Q: Which surface of the target does the binder cover? The target is a nucleotidyltransferase domain-containing protein from Bacillaceae, and the binder is a nanobody.

Target sequence: MAEVHHREAILSKISNILRENLGDKQVTVYLFGSWAKGNIHTSSDIDIAIDHKNLPNGFLYRIRAAFEESTIPYQIDAIDLPNVDENFRNKVFREGIQWDVCKSESPLRTKH

Starting nanobody: EVQLVESGGGLVQAGGSLRLSCVASGIDISGDQMAWYRQPPGNERDWVATIRGTIIYYADSVKGRFTVSRDNAKNTLYLQMNSLEPEDTATYYCWDMWNFIWGQGTLVTVSS

Backbone model:
Amino acid sequence: MAEVHHREAILSKISNILRENLGDKQVTVYLFGSWAKGNIHTSSDIDIAIDHKNLPNGFLYRIRAAFEESTIPYQIDAIDLPNVDENFRNKVFREGIQWDVCKSESPLRTKH
Amino acid sequence: EVQLVESGGGLVQAGGSLRLSCVASGIDISGDQMAWYRQPPGNERDWVATIRGTIIYYADSVKGRFTVSRDNAKNTLYLQMNSLEPEDTATYYCWDMWNFIWGQGTLVTVSS
């Protein structure tokens, strides 16, 4: 319960930052690594992958800067999914949690 | 009271078929990103399949033999397993990826 609320709060902050910086773009974001598996420790990095077609070079610098300026108490490893090797990309597609920053979606999925 | 409950496991001869069910209670899994994993005796959990919306990804070892489907009206995820091999022997788990909820597992034993 407390672990779920903490994860939700952190992911919500990340979602807001991504939406502010990428919200008018066609992107798909994946959470992967230990956070996607629920293994959240104070030293665990948060791994996110950004899938896109046509983002300009340097977009990661802007996103990483926004994370550094934020109150998020974790290191966030953001990767450019089109630029990683195919095996890594396929693992992210298979095992990552997909997250569409262009839609209003709560990290805790409540459907009625 | 939120839980996922797998069923349909059992003993089956090589070449046979089983259909596993994962029924959710206390939570609505309609449209959720869901996965099937399996844990062979004495080994780690291995990824089997992931469903995101209408897109389904399968592990190479099960492609063409296993099919994932869901029935949102019954709040249920299915795994149809055909042409079973002894290597498919494992405890099978369903996983709601976004809500981070695992089922209890159902044992499948494939005899030669």

A: It covers the target's helical F93 and R94, the adjoining G96, I97 and Q98, a loop running from P107 to K111, and a patch formed by R7, K37 and G38. The surface is rich in positive charge and exposed backbone. Numbering is sequential along each chain, not an antibody scheme. All structures and outcomes here are computed, so real binding may differ.

Q: Each variant is compared with its parent, the best design so far. What do the binder substitutions Q33H and W98I do?

A: The variant ranks worse. In the parent, Q33 in CDR1 hydrogen-bonds to the backbone of target Q98, and W98 in CDR3 rests against target P107 and R109. The variant has no reliable pose, so neither substitution can be singled out.

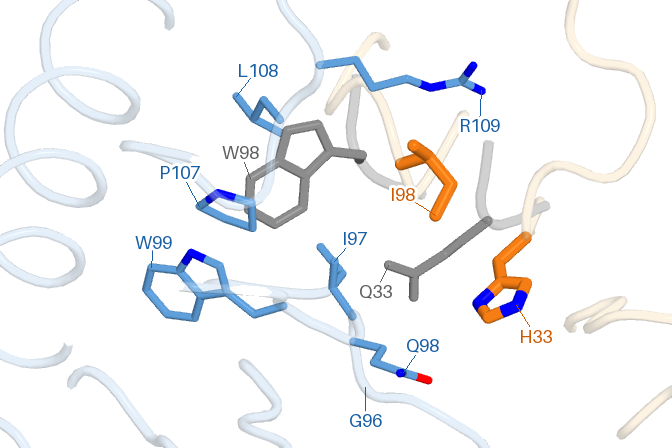
W98I and Q33H near target Q98, P107 and R109, with old side chains gray, new ones orange and target residues blue. Each close-up shows one of several predicted models, with close polar atoms joined by dashes; the text goes by what most predictions agree on, which may be fewer bonds.

Q: What about M97A with W98Y?

A: Predicted affinity is lower. Alanine shortens the side chain that touches target I97, while tyrosine offers a smaller ring to the target's loop. The binding mode is too uncertain to show what either does.

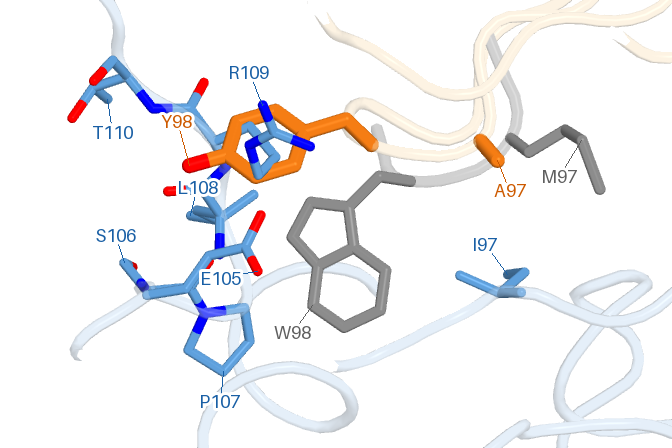
W98Y and M97A laid onto the parent's pose, near target I97, P107 and R109.

Q: And M97A alone?

A: It also underperforms in silico. No dependable pose emerges, but the loss suggests that methionine's reach toward the hydrophobic target I97 is useful.

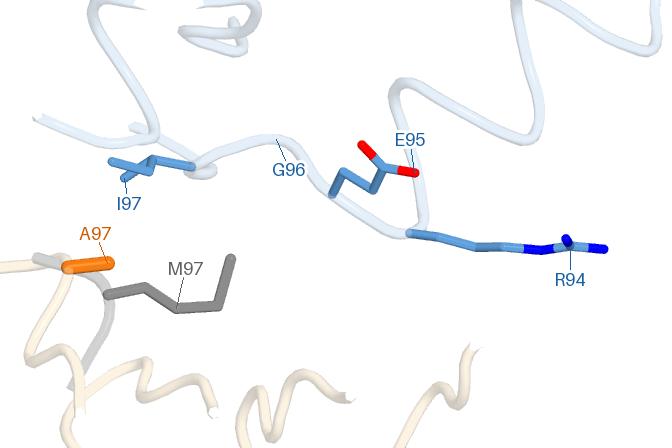
M97A beside target E95, G96 and I97.

Q: How does S30E with M97Y fare?

A: It is predicted to bind worse. The parent's S30 hydrogen-bonds to target K111 through its backbone, which glutamate could also do. A rigid tyrosine may fit against target I97 less well than methionine, though the pose is unresolved and the effects cannot be separated.

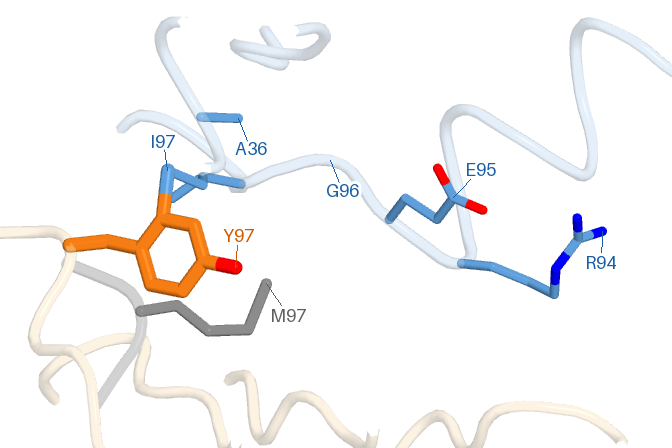
M97Y near target A36, E95 and I97.

Q: What happens with R52N and W98Y?

A: This pair ranks worse. R52 in CDR2 hydrogen-bonds to the backbone of target F93 and G96, which the shorter asparagine may not reach. Without a trustworthy pose, the tyrosine's share is unknown.

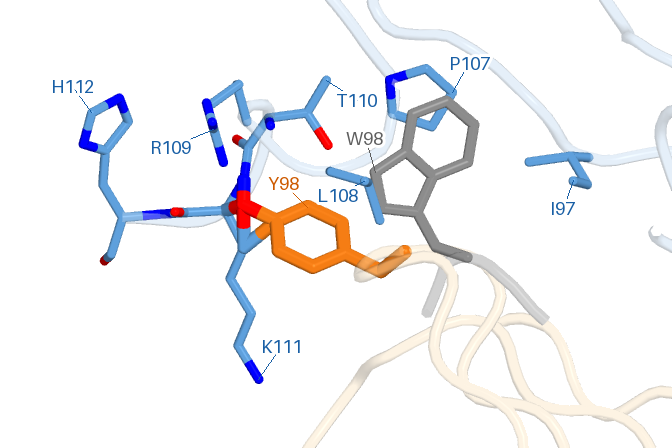
W98Y beside target P107, L108 and R109.

Q: What do F100M and I101L do in CDR3?

A: Predicted affinity is much higher, and this variant becomes the parent. F100 lies against target R7, K37 and G38, whereas M100 settles on the hydrophobic I97 and L108. The binder's framework also joins in: Y37 touches target K37 and hydrogen-bonds to E95, and W102 hydrogen-bonds to the K37 backbone. A flexible methionine may let the surfaces fit more closely. Position 101 makes no lasting contact before or after, but leucine could still contribute by shaping the loop.

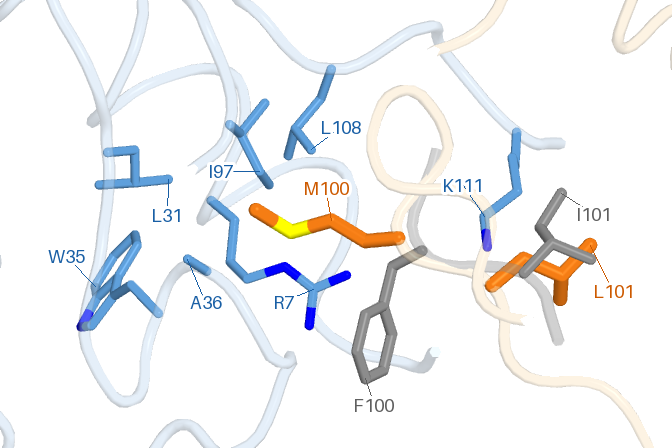
F100M and I101L near target R7, I97 and L108.

Q: And Y57S, in CDR2?

A: It ranks far worse. Y57 lays its ring against target F93 and R94, and serine has little surface to offer in its place. The variant cannot be placed with confidence, which suggests that the ring helps anchor the binder.

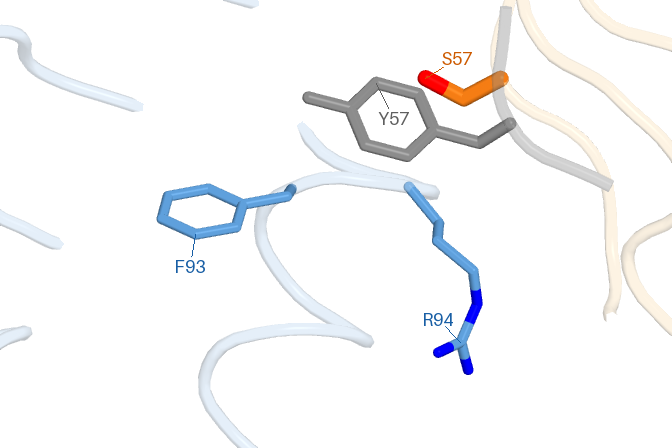
Y57S beside target F93 and R94.

Q: What about R52V?

A: It is predicted to bind much worse. The parent's R52 bonds to the backbone of target F93 and G96 and leans on Q98. Valine's side chain cannot form hydrogen bonds, a likely reason why no convincing pose remains.

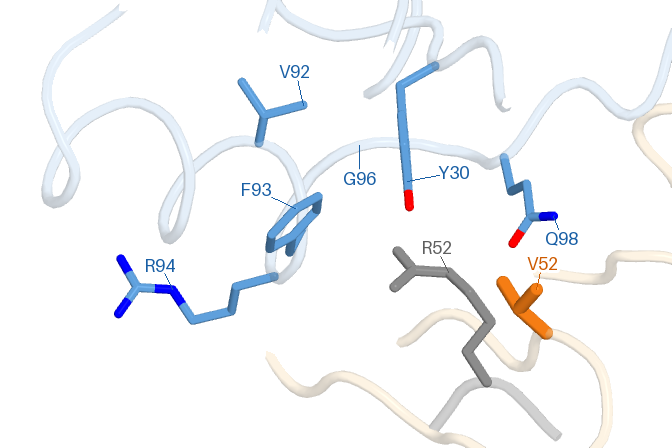
R52V near target F93, G96 and Q98.

Q: How does M97A fare in this parent?

A: Predicted affinity is again lower. M97 touches target E95 and I97, while alanine keeps only I97. Binder Q33 leaves target Q98 for the G96 backbone, and Y57 loses F93. Binder W95 and M100 gain contacts with target I97 and A36 respectively, but these apparently do not make up for the rearrangement.

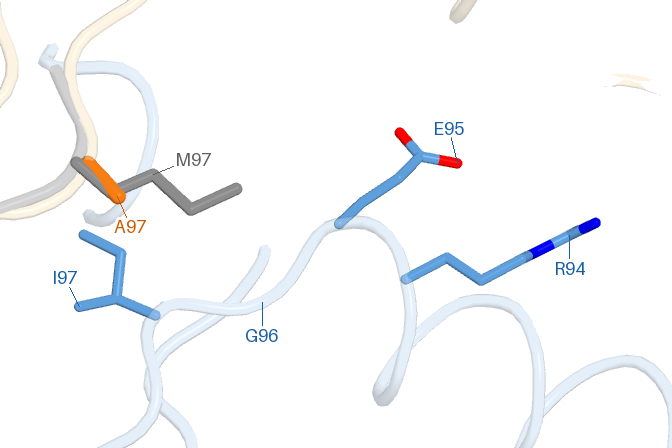
M97A beside target E95 and I97.

Q: What comes of W95P with M97E?

A: The variant underperforms badly in silico, with no credible pose. Proline removes the broad ring that covers target A36 and K37 and constrains the binder's backbone. Glutamate would put a negative charge by target E95 and the nonpolar I97. Either could be costly.

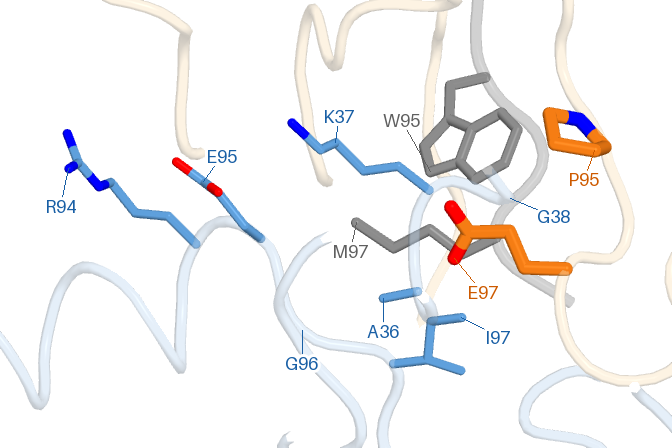
M97E and W95P near target A36, K37, E95 and I97.

Q: And Y57K with L101F?

A: It ranks far worse. K57 only grazes target F93 and gives up the tyrosine's contact with R94, whose charge may repel it. The binder shifts, bringing F101 onto target M1 and CDR3 backbone into hydrogen bonds with R7. Meanwhile binder Y37 loses target K37 and E95, and W47 loses E95.

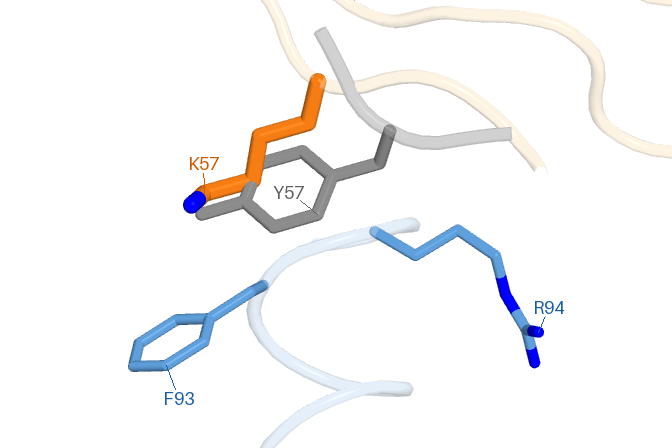
Y57K beside target F93 and R94.

Q: What do D32L and Y57F do?

A: Together they are predicted to bind worse. Leucine gives up the salt bridge from D32 to target R109 and finds no stable partner. F57 stays on target R94 but loses F93, and the framework hydrogen bonds from Y37 and W102 disappear. The cost could come from the lost charge, the lost hydroxyl or both.

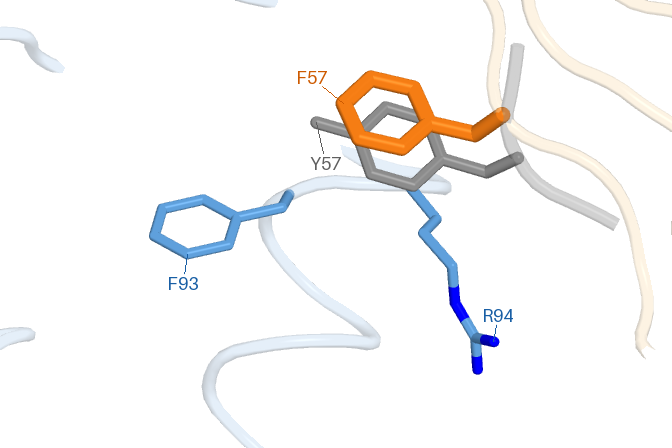
Y57F beside target F93 and R94.

Q: How about D28N with Y57E?

A: Predicted affinity is much lower, and the pose is undetermined. Binder D28 has no regular partner to lose, so suspicion falls on removing the ring at 57, as with Y57S. Glutamate's charge might seem to suit target R94, but it does not rescue this variant.

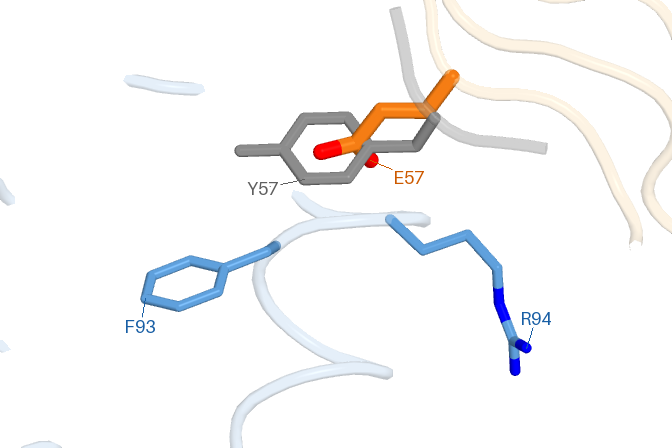
Y57E beside target F93 and R94.

Q: And D28E with R52N?

A: This variant underperforms in silico. E28 gains a backbone hydrogen bond to target R109. N52 bonds to target Q98 but gives up arginine's bonds to the F93 and G96 backbone, and binder Y37 loses target K37. Binder Q33 and M97 pick up G96, yet the losses seem to outweigh the gains.

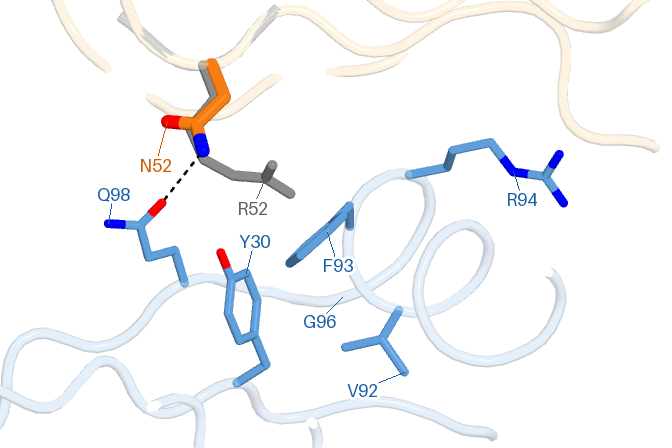
R52N near target F93, G96 and Q98.

Q: What does W98D do?

A: It is predicted to bind better and is carried forward. Tryptophan rests on target R109, while aspartate only brushes P107, L108 and R109. The contacts alone do not explain the gain. Less bulk or a negative charge may suit this positive loop, though no salt bridge appears.

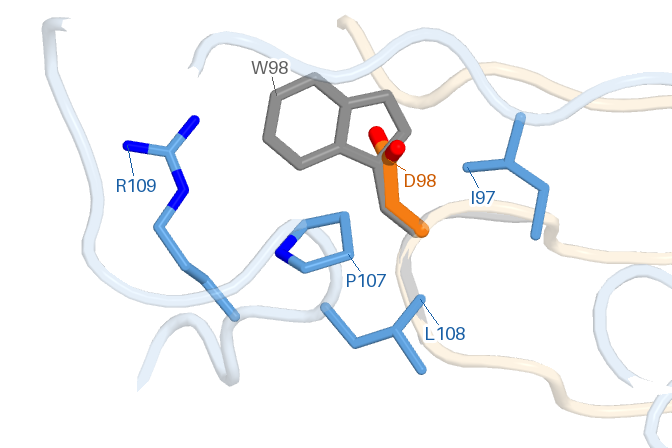
W98D beside target P107, L108 and R109.

Q: What about R52D with N99Q?

A: It ranks about the same, so the parent stays. D52 lacks arginine's contacts with target F93, G96 and Q98, and Q99 loses asparagine's faint contacts with R7 and the target's loop. The binder adopts a different pose, so the tie says little about whether R52 is dispensable in the parent's.

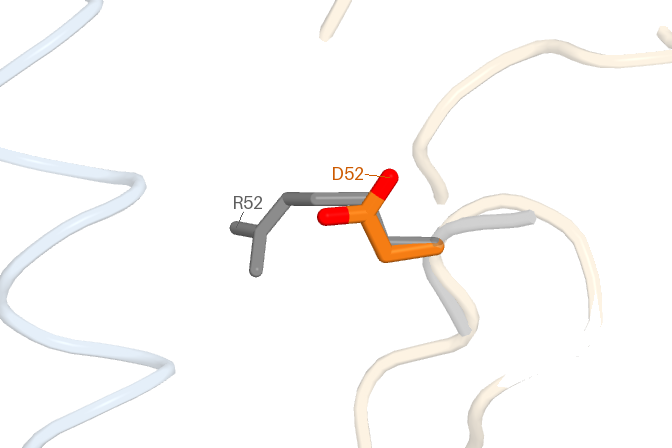
R52D with the parent laid onto the variant's pose, and no target residue close enough to be drawn.

Q: How do D28E and D98G fare?

A: They outperform the parent in silico, and both are kept. G98 forms a backbone-to-backbone hydrogen bond with target R109. E28, replacing an aspartate that just skims target K111, lies against R109 and bonds to it through its own backbone, as S30 now does too. Binder W95 gains target G38, while M97 loses E95 and M100 loses R7 and I97. Glycine may let the backbones approach, which would favor small size over charge at 98, but its effect is not isolated.

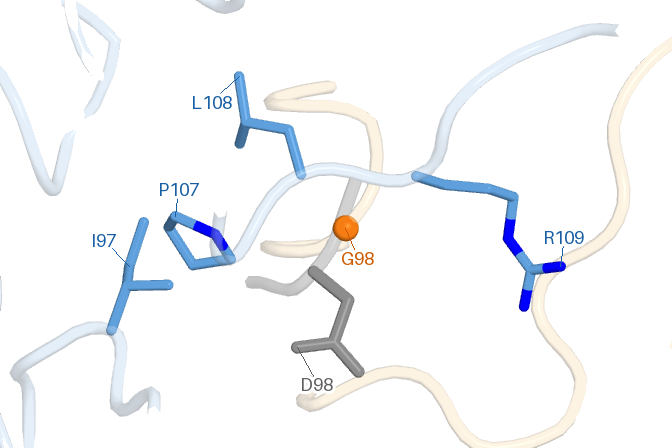
D98G beside target P107, L108 and R109.

Q: And Q33K with N99L?

A: Predicted affinity is far lower. K33 keeps the hydrogen bond to the target Q98 backbone but loses glutamine's snug fit against I97 and Q98. L99 presses on target R109, which loses its hydrogen bond with binder S30 and its salt bridge with D32. Binder R52 also loses Q98. Added contacts from M97 and M100 do not compensate, perhaps because leucine or the extra positive charge disturbs the network around R109.

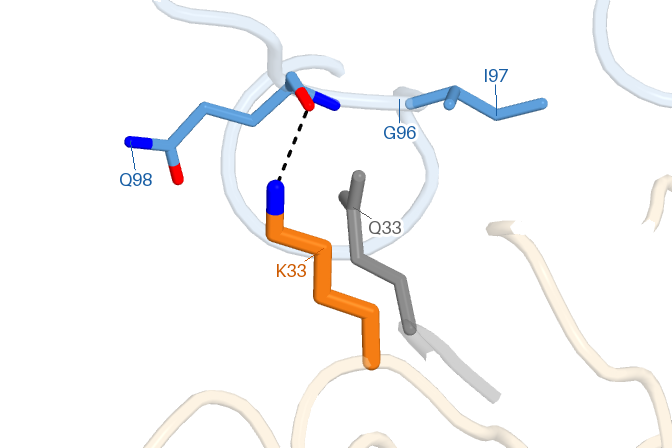
Q33K near target G96, I97 and Q98.

Q: Which design comes out best overall?

A: The one carrying D28E, W98G, F100M and I101L. It ranks far better than the start, and its interface is predicted with confidence.

Final nanobody: EVQLVESGGGLVQAGGSLRLSCVASGIEISGDQMAWYRQPPGNERDWVATIRGTIIYYADSVKGRFTVSRDNAKNTLYLQMNSLEPEDTATYYCWDMGNMLWGQGTLVTVSS

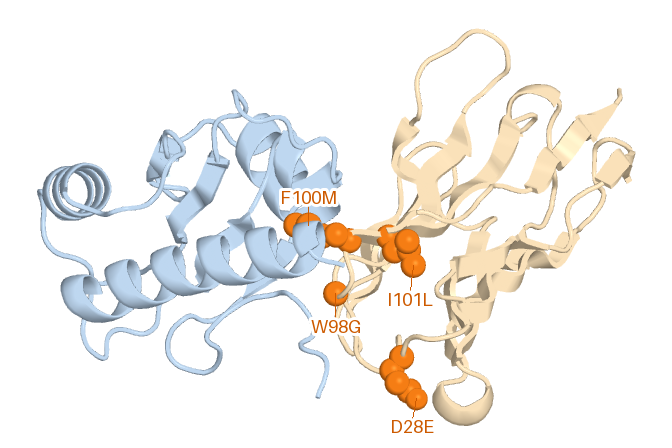
The final complex, with the target pale blue, the binder pale orange and side chains that differ from the start as orange spheres.

Q: What does this target want from a binder?

A: The predictions favor a binder that surrounds target R109 with polar contacts: a salt bridge from D32 and backbone hydrogen bonds from E28, S30 and a small residue at 98. Along target F93 to Q98, they favor tyrosine at binder 57 and hydrogen bonds to exposed backbone from Q33, T50 and the long R52, with W47 against R94 and E95.

Flexible hydrophobic side chains suit binder 97 and 100, where methionines meet target I97 and L108. Aromatic W95, Y37 and W102 hold the region around target K37, though of these only W95 is varied, and never alone.

The single substitutions argue against stripping the ring from 57, shrinking 97 to alanine, putting valine at 52 or keeping tryptophan at 98. The pairs, less decisively, argue against proline at 95, lysine at 33, leucine at 99 and removing the negative charge at 32.